Changes to a nanobody against an HPr family phosphocarrier protein

The surface this nanobody covered on its target, an HPr family phosphocarrier protein, centred on one helix, where alanines and other nonpolar side chains lay between glutamates. A strand bordered it on one side, and the end of another helix on the other.

Target sequence: MITKKLKVLNRAGIHARPAALIAQTANKFSSNLMFKKDNAEINAKSIMGIITMSAGYDTELILTAEGDDAAEAVAAIELLFTGKFEEE

Starting nanobody: QVQLQESGGGLVQPGGSLRLSCAASGGSVSNYIMSWVRQAPGEGREWVSSILWITGSIFYADSVKGRFTIARDNVKNTLYLLMDSLKSDDTAVYYCAKLNIRSITKLERHWGQGTQVTVSS

Co-folded model of the target and the binder:
Amino acid sequence: MITKKLKVLNRAGIHARPAALIAQTANKFSSNLMFKKDNAEINAKSIMGIITMSAGYDTELILTAEGDDAAEAVAAIELLFTGKFEEE
Amino acid sequence: QVQLQESGGGLVQPGGSLRLSCAASGGSVSNYIMSWVRQAPGEGREWVSSILWITGSIFYADSVKGRFTIARDNVKNTLYLLMDSLKSDDTAVYYCAKLNIRSITKLERHWGQGTQVTVSS
Repeated sequence: MITKKLKVLNRAGIHARPAALIAQTANKFSSNLMFKKDNAEINAKSIMGIITMSAGYDTELILTAEGDDAAEAVAAIELLFTGKFEEE
Repeated sequence: QVQLQESGGGLVQPGGSLRLSCAASGGSVSNYIMSWVRQAPGEGREWVSSILWITGSIFYADSVKGRFTIARDNVKNTLYLLMDSLKSDDTAVYYCAKLNIRSITKLERHWGQGTQVTVSS
């Protein structure tokens, strides 16, 4: 199991478009991918789960991955966060 | 198109050290996660370590944490694995692998030829 702390760096936060990018990317990988925010776990492959997570600017999330492609999945999602979901 | 060539394997005693290299040629690796994967005789491939090239984010398998160090050299387009405190369990062929994580349509891993590491007393 691999974990990575991620921070929302775009000012608009994780609204519908970033959520779609995250879910689309996550669905390319076979690993189980979950965000943790506060005490909630959110399926990173679920666009509606991610939208409902309602993560705003500067929010820290923990991504957990389990499976044969876990490191690659985490790296791909990390790149979306550091790139601010191509919004800035 | 990016070609991978591993080197640096060899025979070492337990407790010894080796540095593996994986030279990448034929293109940029900035869109890639680069990995070391090993395979002992008669076993499946075991992921060892990865680095996301552009950010430098690093991941290790629990079995190698604290003993192995992954690194990159952007000038030489070369991935390294510094192996310390080697154990007989580390005996395997070590492969360098790349995966383009910006590709929208398919995730294809590409492998080098491998380099043998043998840890024996």

All structures and binding effects here were computed, not measured. Numbering is sequential along each chain and follows no antibody scheme. Each mutant was made from the template, meaning the best design so far, and compared with it.

The first mutant changed leucine 107 to phenylalanine in CDR3, where the leucine rested against the target's Lys28 and Phe29. It was predicted to underperform the template. No reliable placement emerged, so poor room for the ring is only a guess.

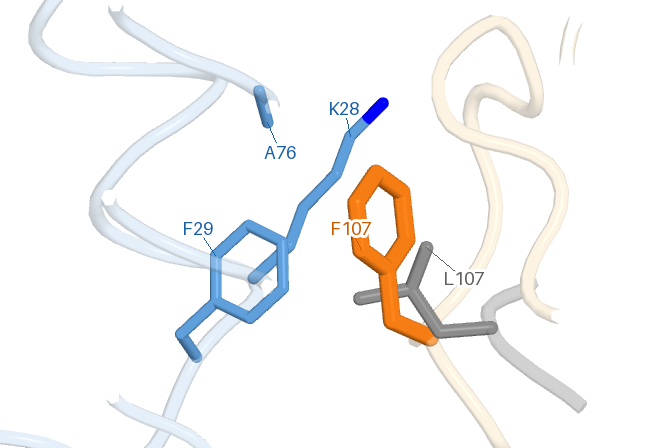
Leucine 107 to phenylalanine, with the old side chain gray, the new one orange, and target Lys28, Phe29 and Ala76 blue. Throughout, dashed lines are the polar contacts of just the one model drawn; the text goes by what most predictions agree on, which may be fewer bonds.

Next came isoleucine 33 to valine in CDR1 with leucine 99 to phenylalanine in CDR3. Both old residues touched target Glu72, and the isoleucine also met Ala75. This mutant was predicted to bind better and became the template. The valine kept only Glu72, the phenylalanine added target Phe29, and binder Arg109 gained a hydrogen bond to the target's Asp68 backbone. Aromatic packing may have helped, but neither change was tested alone.

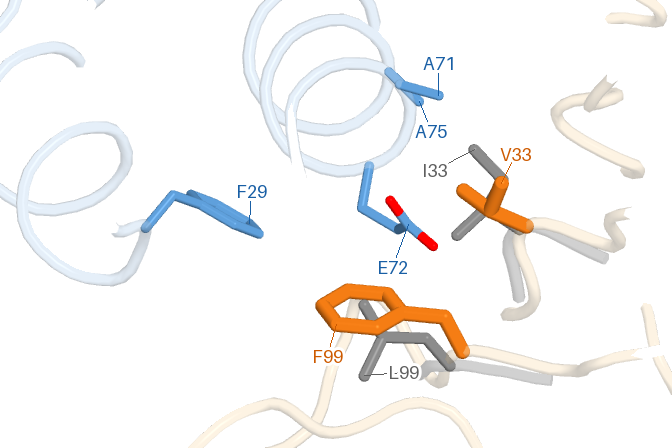
Isoleucine 33 to valine and leucine 99 to phenylalanine, with target Phe29, Glu72 and Ala75.

Serine 50 to aspartate altered a CDR2 residue that only grazed target Ala71. The computed verdict was greatly reduced binding. The nanobody sat differently, with the aspartate hydrogen-bonded to target Ser46 and the backbone of Ile47 and Met48. Perhaps the original interface could not accommodate a charge there.

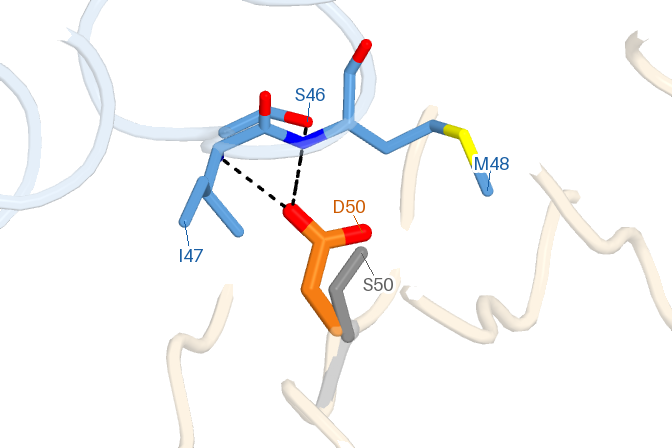
Serine 50 to aspartate near target Ser46, Ile47 and Met48, with the old binder laid onto the new pose.

Leucine 52 to aspartate, also in CDR2, replaced a side chain lying on target Ala75. The prediction strongly disfavored complex formation. The aspartate still met Ala75 but sat near target Glu78, which lost its hydrogen bond from binder Ser57. Repulsion between the carboxylates was the likely cause.

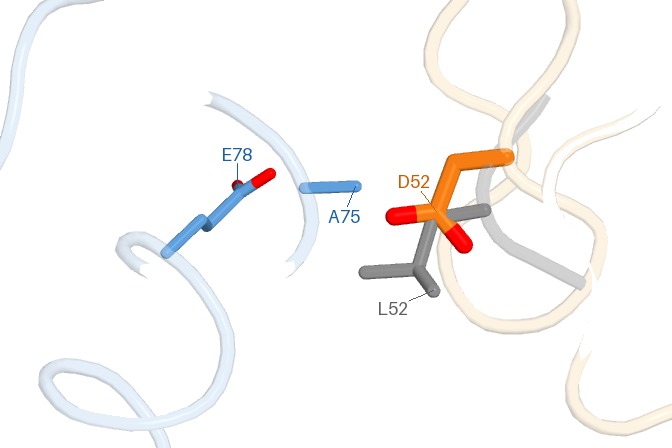
Leucine 52 to aspartate, beside target Ala75 and Glu78.

Binder Ser57 hydrogen-bonded to target Glu78. On changing serine 57 to threonine, binding was expected to weaken. The bond survived and contacts appeared elsewhere, so the contacts did not explain the decline.

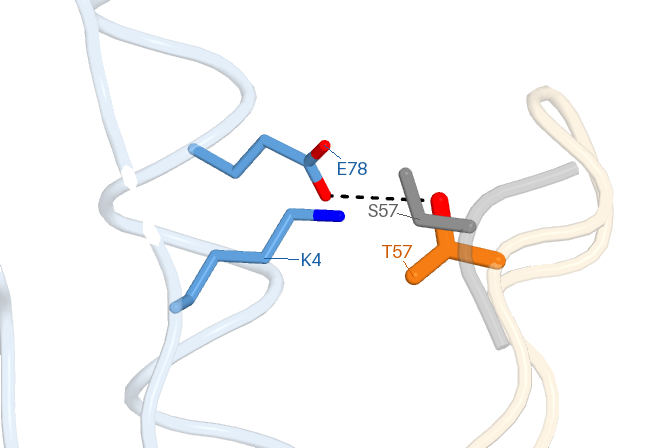
Serine 57 to threonine, with target Lys4 and Glu78.

Isoleucine 101 to methionine changed a CDR3 residue covering target Ala75 and Ala76. It fell below the template in predicted binding. The methionine kept both alanines and, along with binder Leu52, reached target Leu79. The cost of ordering a flexible chain may have outweighed that packing.

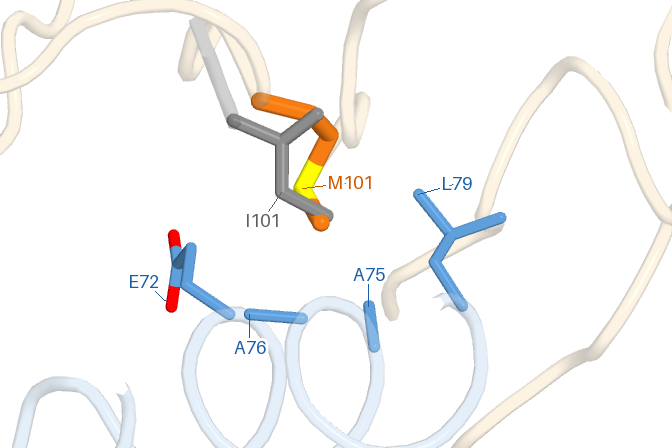
Isoleucine 101 to methionine, with target Ala75, Ala76 and Leu79.

Leucine 107 to aspartate returned to the position against target Lys28 and Phe29. This mutant was modelled as binding worse and was dropped. The aspartate made no lasting contact, even with the lysine, suggesting that the leucine's nonpolar surface was more useful than an opposite charge.

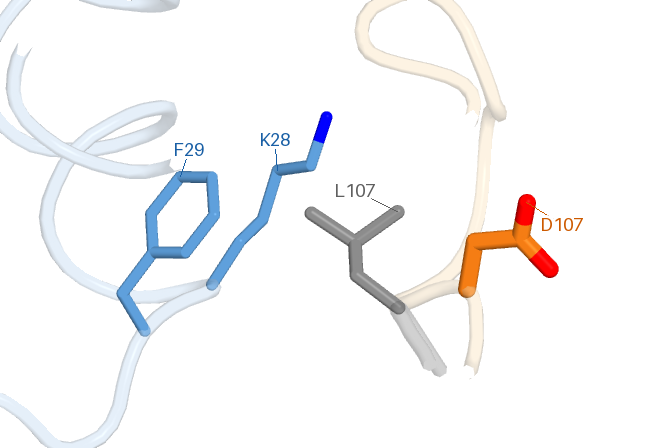
Leucine 107 to aspartate, with target Lys28 and Phe29.

Isoleucine 101 to leucine again replaced the residue over target Ala75 and Ala76. The verdict was improved predicted binding, and this became the template. The new leucine kept the alanines, and both it and binder Leu52 reached target Leu79, while binder Leu107 left target Phe29. Methionine had made the same gains, so leucine's particular shape probably mattered.

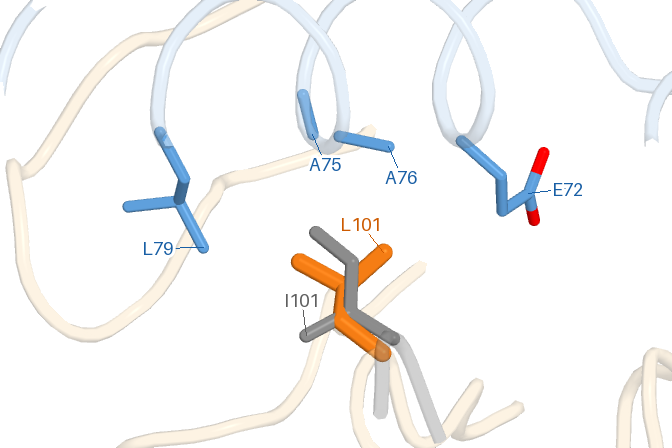
Isoleucine 101 to leucine, with target Ala75, Ala76 and Leu79.

Leucine 52 to aspartate was then paired with phenylalanine 99 to leucine. The old leucine now touched target Ala75, Glu78 and Leu79, and the phenylalanine touched Phe29 and Glu72. Complex formation was computed to be much less favorable. Position 99 kept its partners, but the aspartate lost the packing and lay near Glu78, whose hydrogen bond from binder Thr55 disappeared. Repulsion again seemed likely, given how the aspartate had fared alone.

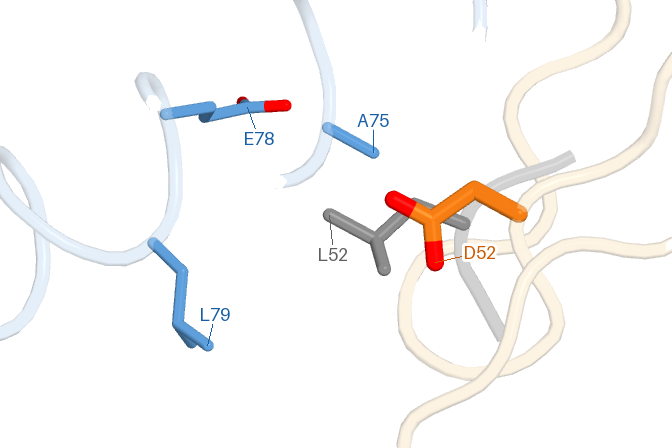
Leucine 52 to aspartate, with target Ala75, Glu78 and Leu79.

In this template, binder Ser57 hydrogen-bonded to both Lys4 and Glu78 of the target. With serine 57 to histidine, binding was expected to weaken sharply. The complex could not be modelled with confidence; a ring may be too bulky where a small hydroxyl linked strand and helix.

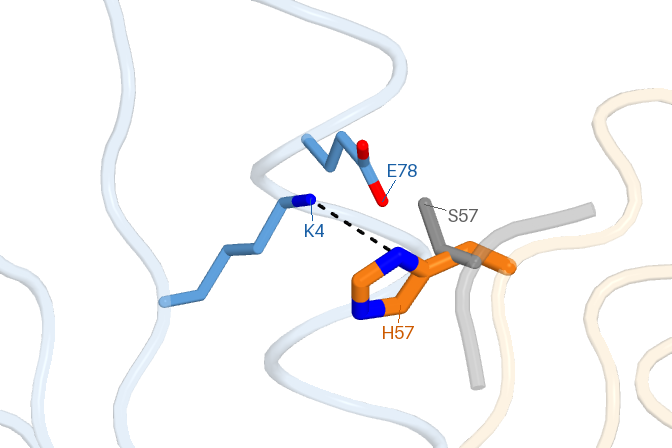
Serine 57 to histidine, with target Lys4 and Glu78.

Serine 57 to glutamate came with phenylalanine 59 to leucine, replacing that same link and a CDR2 ring lying on target Ile2 and Val74. The pair was predicted to underperform the template by a wide margin. No dependable binding mode appeared. An acid beside target Glu78 and the loss of the ring could each have contributed.

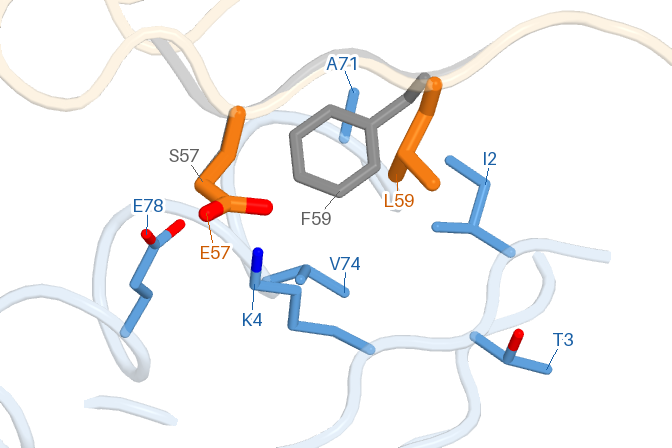
Serine 57 to glutamate and phenylalanine 59 to leucine, laid onto the earlier pose near target Ile2, Lys4, Val74 and Glu78.

Phenylalanine 59 to tyrosine added a hydroxyl to the ring on target Ile2 and Val74. The mutant was predicted to bind far worse and was discarded. The tyrosine retained both partners and gained a hydrogen bond to target Glu78, so the contacts offered no explanation. Partly burying the hydroxyl may have cost more than the bond returned.

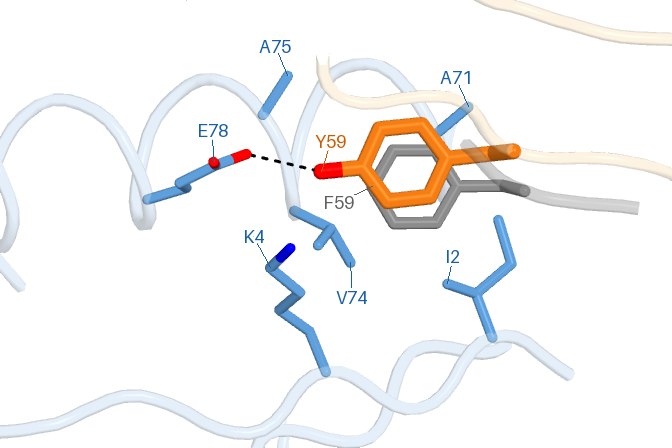
Phenylalanine 59 to tyrosine, with target Ile2, Val74 and Glu78.

The next mutant combined phenylalanine 99 to leucine with leucine 101 to valine. The former residue touched target Phe29 and Glu72, the latter Ala75, Ala76 and Leu79. Computed binding was about unchanged, and the template stayed. The smaller residues kept only Glu72 and Ala76, respectively. New packing may have compensated, as binder Phe59, Arg102 and Leu107 met target Ala71, Leu79 and Phe29, in that order.

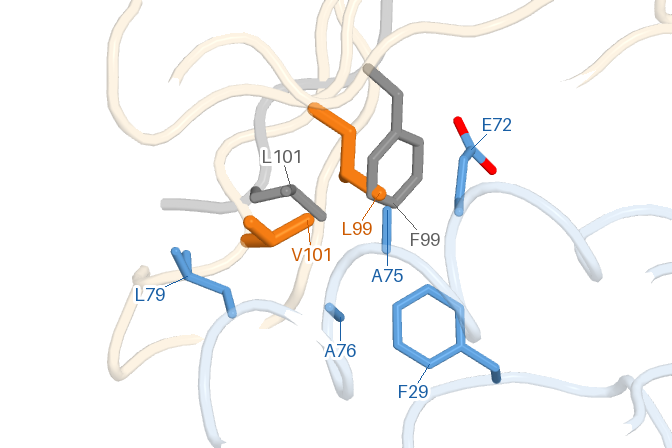
Phenylalanine 99 to leucine and leucine 101 to valine, with target Phe29, Glu72, Ala76 and Leu79.

Tyrosine 32 to phenylalanine in CDR1 accompanied isoleucine 104 to proline in CDR3. The tyrosine had no stable target contact, while the isoleucine leaned on target Lys28. The prediction favored complex formation, and both changes entered the template. Neither new residue steadily touched the target, leaving the gain unexplained by contacts. An effect on loop conformation was possible, but could not be assigned to either change.

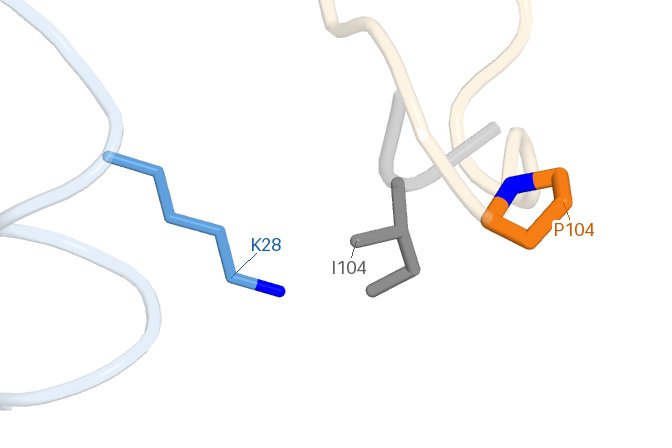
Isoleucine 104 to proline, with target Lys28.

Phenylalanine 59 to isoleucine and leucine 107 to tryptophan replaced the ring on target Ile2 and Val74 and the leucine on Lys28. With both applied, binding was expected to weaken greatly. The nanobody shifted, putting the isoleucine on target Ala75, Glu78 and Leu79. The tryptophan met target Phe29 and Glu72, and its backbone hydrogen-bonded to that of Lys28. Altered bulk at both edges may have upset the original fit.

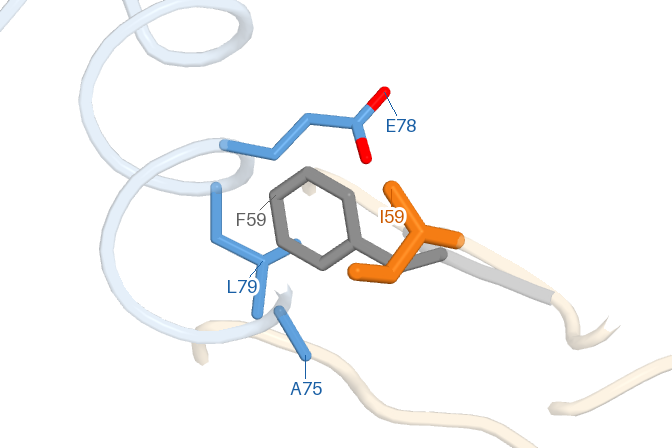
Phenylalanine 59 to isoleucine near target Ala75, Glu78 and Leu79, with the old binder laid onto the new pose.

Leucine 101 to isoleucine put the starting residue back over target Ala75, Ala76 and Leu79. It fell far short of the template in predicted binding. Those contacts persisted, but binder Thr55 lost its hold on target Glu78, and binder Arg109 no longer packed against target Glu72. Branching nearer the backbone may have changed how the loops seated.

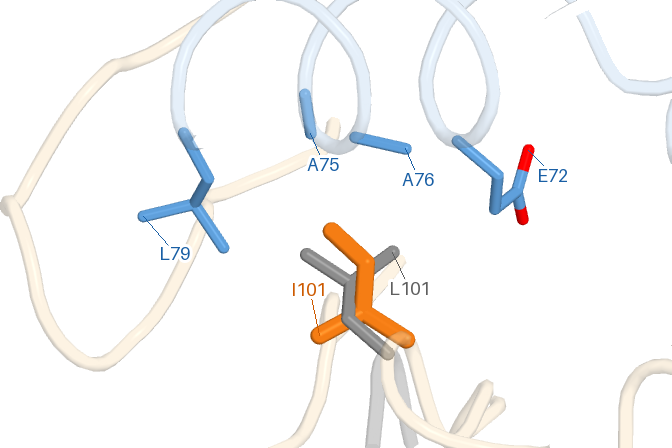
Leucine 101 to isoleucine, with target Glu72, Ala75, Ala76 and Leu79.

Leucine 52 to aspartate was also combined with arginine 109 to tyrosine. The leucine covered target Ala75 and Leu79, while the CDR3 arginine formed a salt bridge with Glu72 and a hydrogen bond to the Asp68 backbone. The mutant was modelled as binding far worse and was set aside. It had no trustworthy placement, and losing the salt bridge may have compounded the aspartate's effect.

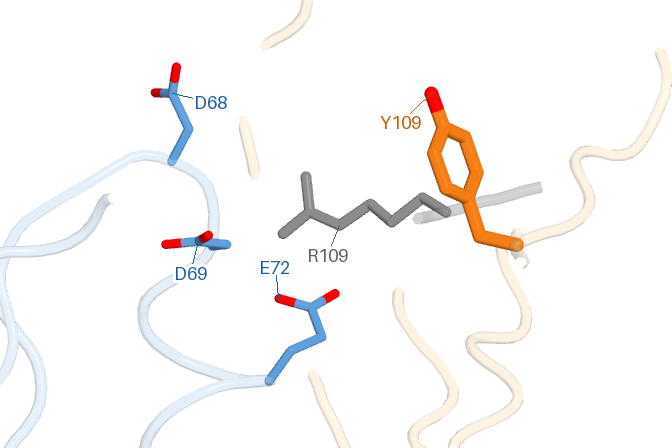
Arginine 109 to tyrosine, laid onto the earlier pose near target Asp68, Asp69 and Glu72.

Serine 57 to tryptophan and phenylalanine 99 to threonine replaced the hydroxyl between target Lys4 and Glu78 and the ring on Phe29 and Glu72. The computed verdict was reduced binding. The tryptophan lay on target Glu78, Leu79 and Thr82, and the threonine hydrogen-bonded to Glu72. These gains perhaps failed to repay the lost ring and the hydrogen bonds lost from binder Ser57 and Thr55.

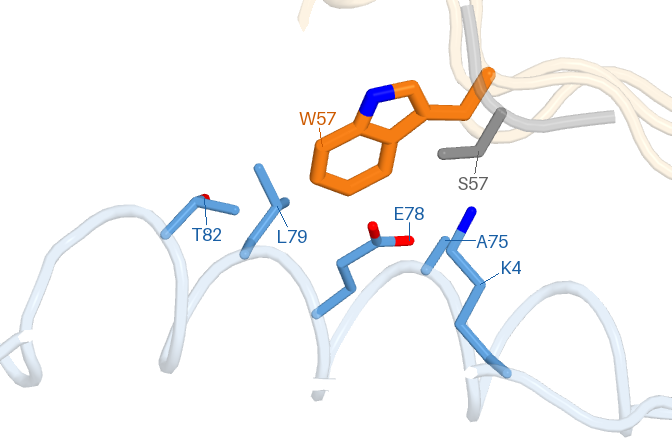
Serine 57 to tryptophan, with target Lys4, Glu78, Leu79 and Thr82.

Phenylalanine 99 to asparagine with arginine 109 to histidine changed residues that shared target Glu72 and also reached Phe29 and Asp68, respectively. Together they were predicted to strongly disfavor complex formation. No convincing arrangement emerged. Asparagine lacks the ring's nonpolar surface, and histidine is shorter than arginine and mostly neutral, so either could have been responsible.

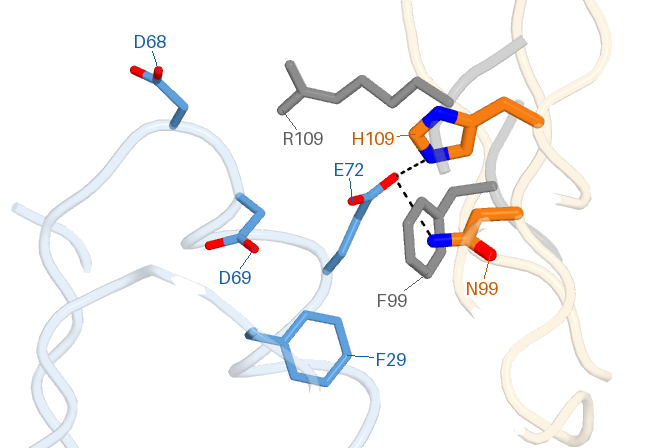
Phenylalanine 99 to asparagine and arginine 109 to histidine, with target Phe29, Asp68 and Glu72.

The best design therefore carried tyrosine 32 to phenylalanine, isoleucine 33 to valine, leucine 99 to phenylalanine, isoleucine 101 to leucine and isoleucine 104 to proline. It was predicted to bind far better than the start, with a confidently modelled interface.

Final nanobody: QVQLQESGGGLVQPGGSLRLSCAASGGSVSNFVMSWVRQAPGEGREWVSSILWITGSIFYADSVKGRFTIARDNVKNTLYLLMDSLKSDDTAVYYCAKFNLRSPTKLERHWGQGTQVTVSS

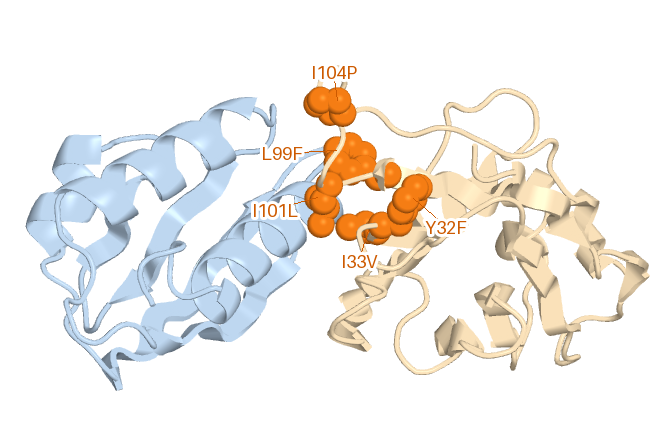
The final complex, with the target pale blue, the binder pale orange and the side chains that differ from the start as orange spheres.

On this target, the predictions favored nonpolar cover for Ala75, Ala76 and Leu79, supplied by binder Leu52 and Leu101. Beside them, binder Trp47 and Phe59 lay on target Ile2, and binder Leu107 on target Lys28. Binder Phe99 spanned target Phe29 and Glu72, although leucine there with valine at 101 did about as well. The preferred polar partners were small hydroxyls, binder Thr55 and Ser57, for target Glu78, and a long positive side chain, binder Arg109, for target Glu72 and the Asp68 backbone.

The predictions argued against aspartate at binder positions 50, 52 and 107, anything larger than serine at 57, tyrosine at 59, methionine or isoleucine at 101, and aromatic rings at 107. Added contacts often came with poorer predicted binding, so they favored a close fit of side-chain shape and charge over simply touching more of the target.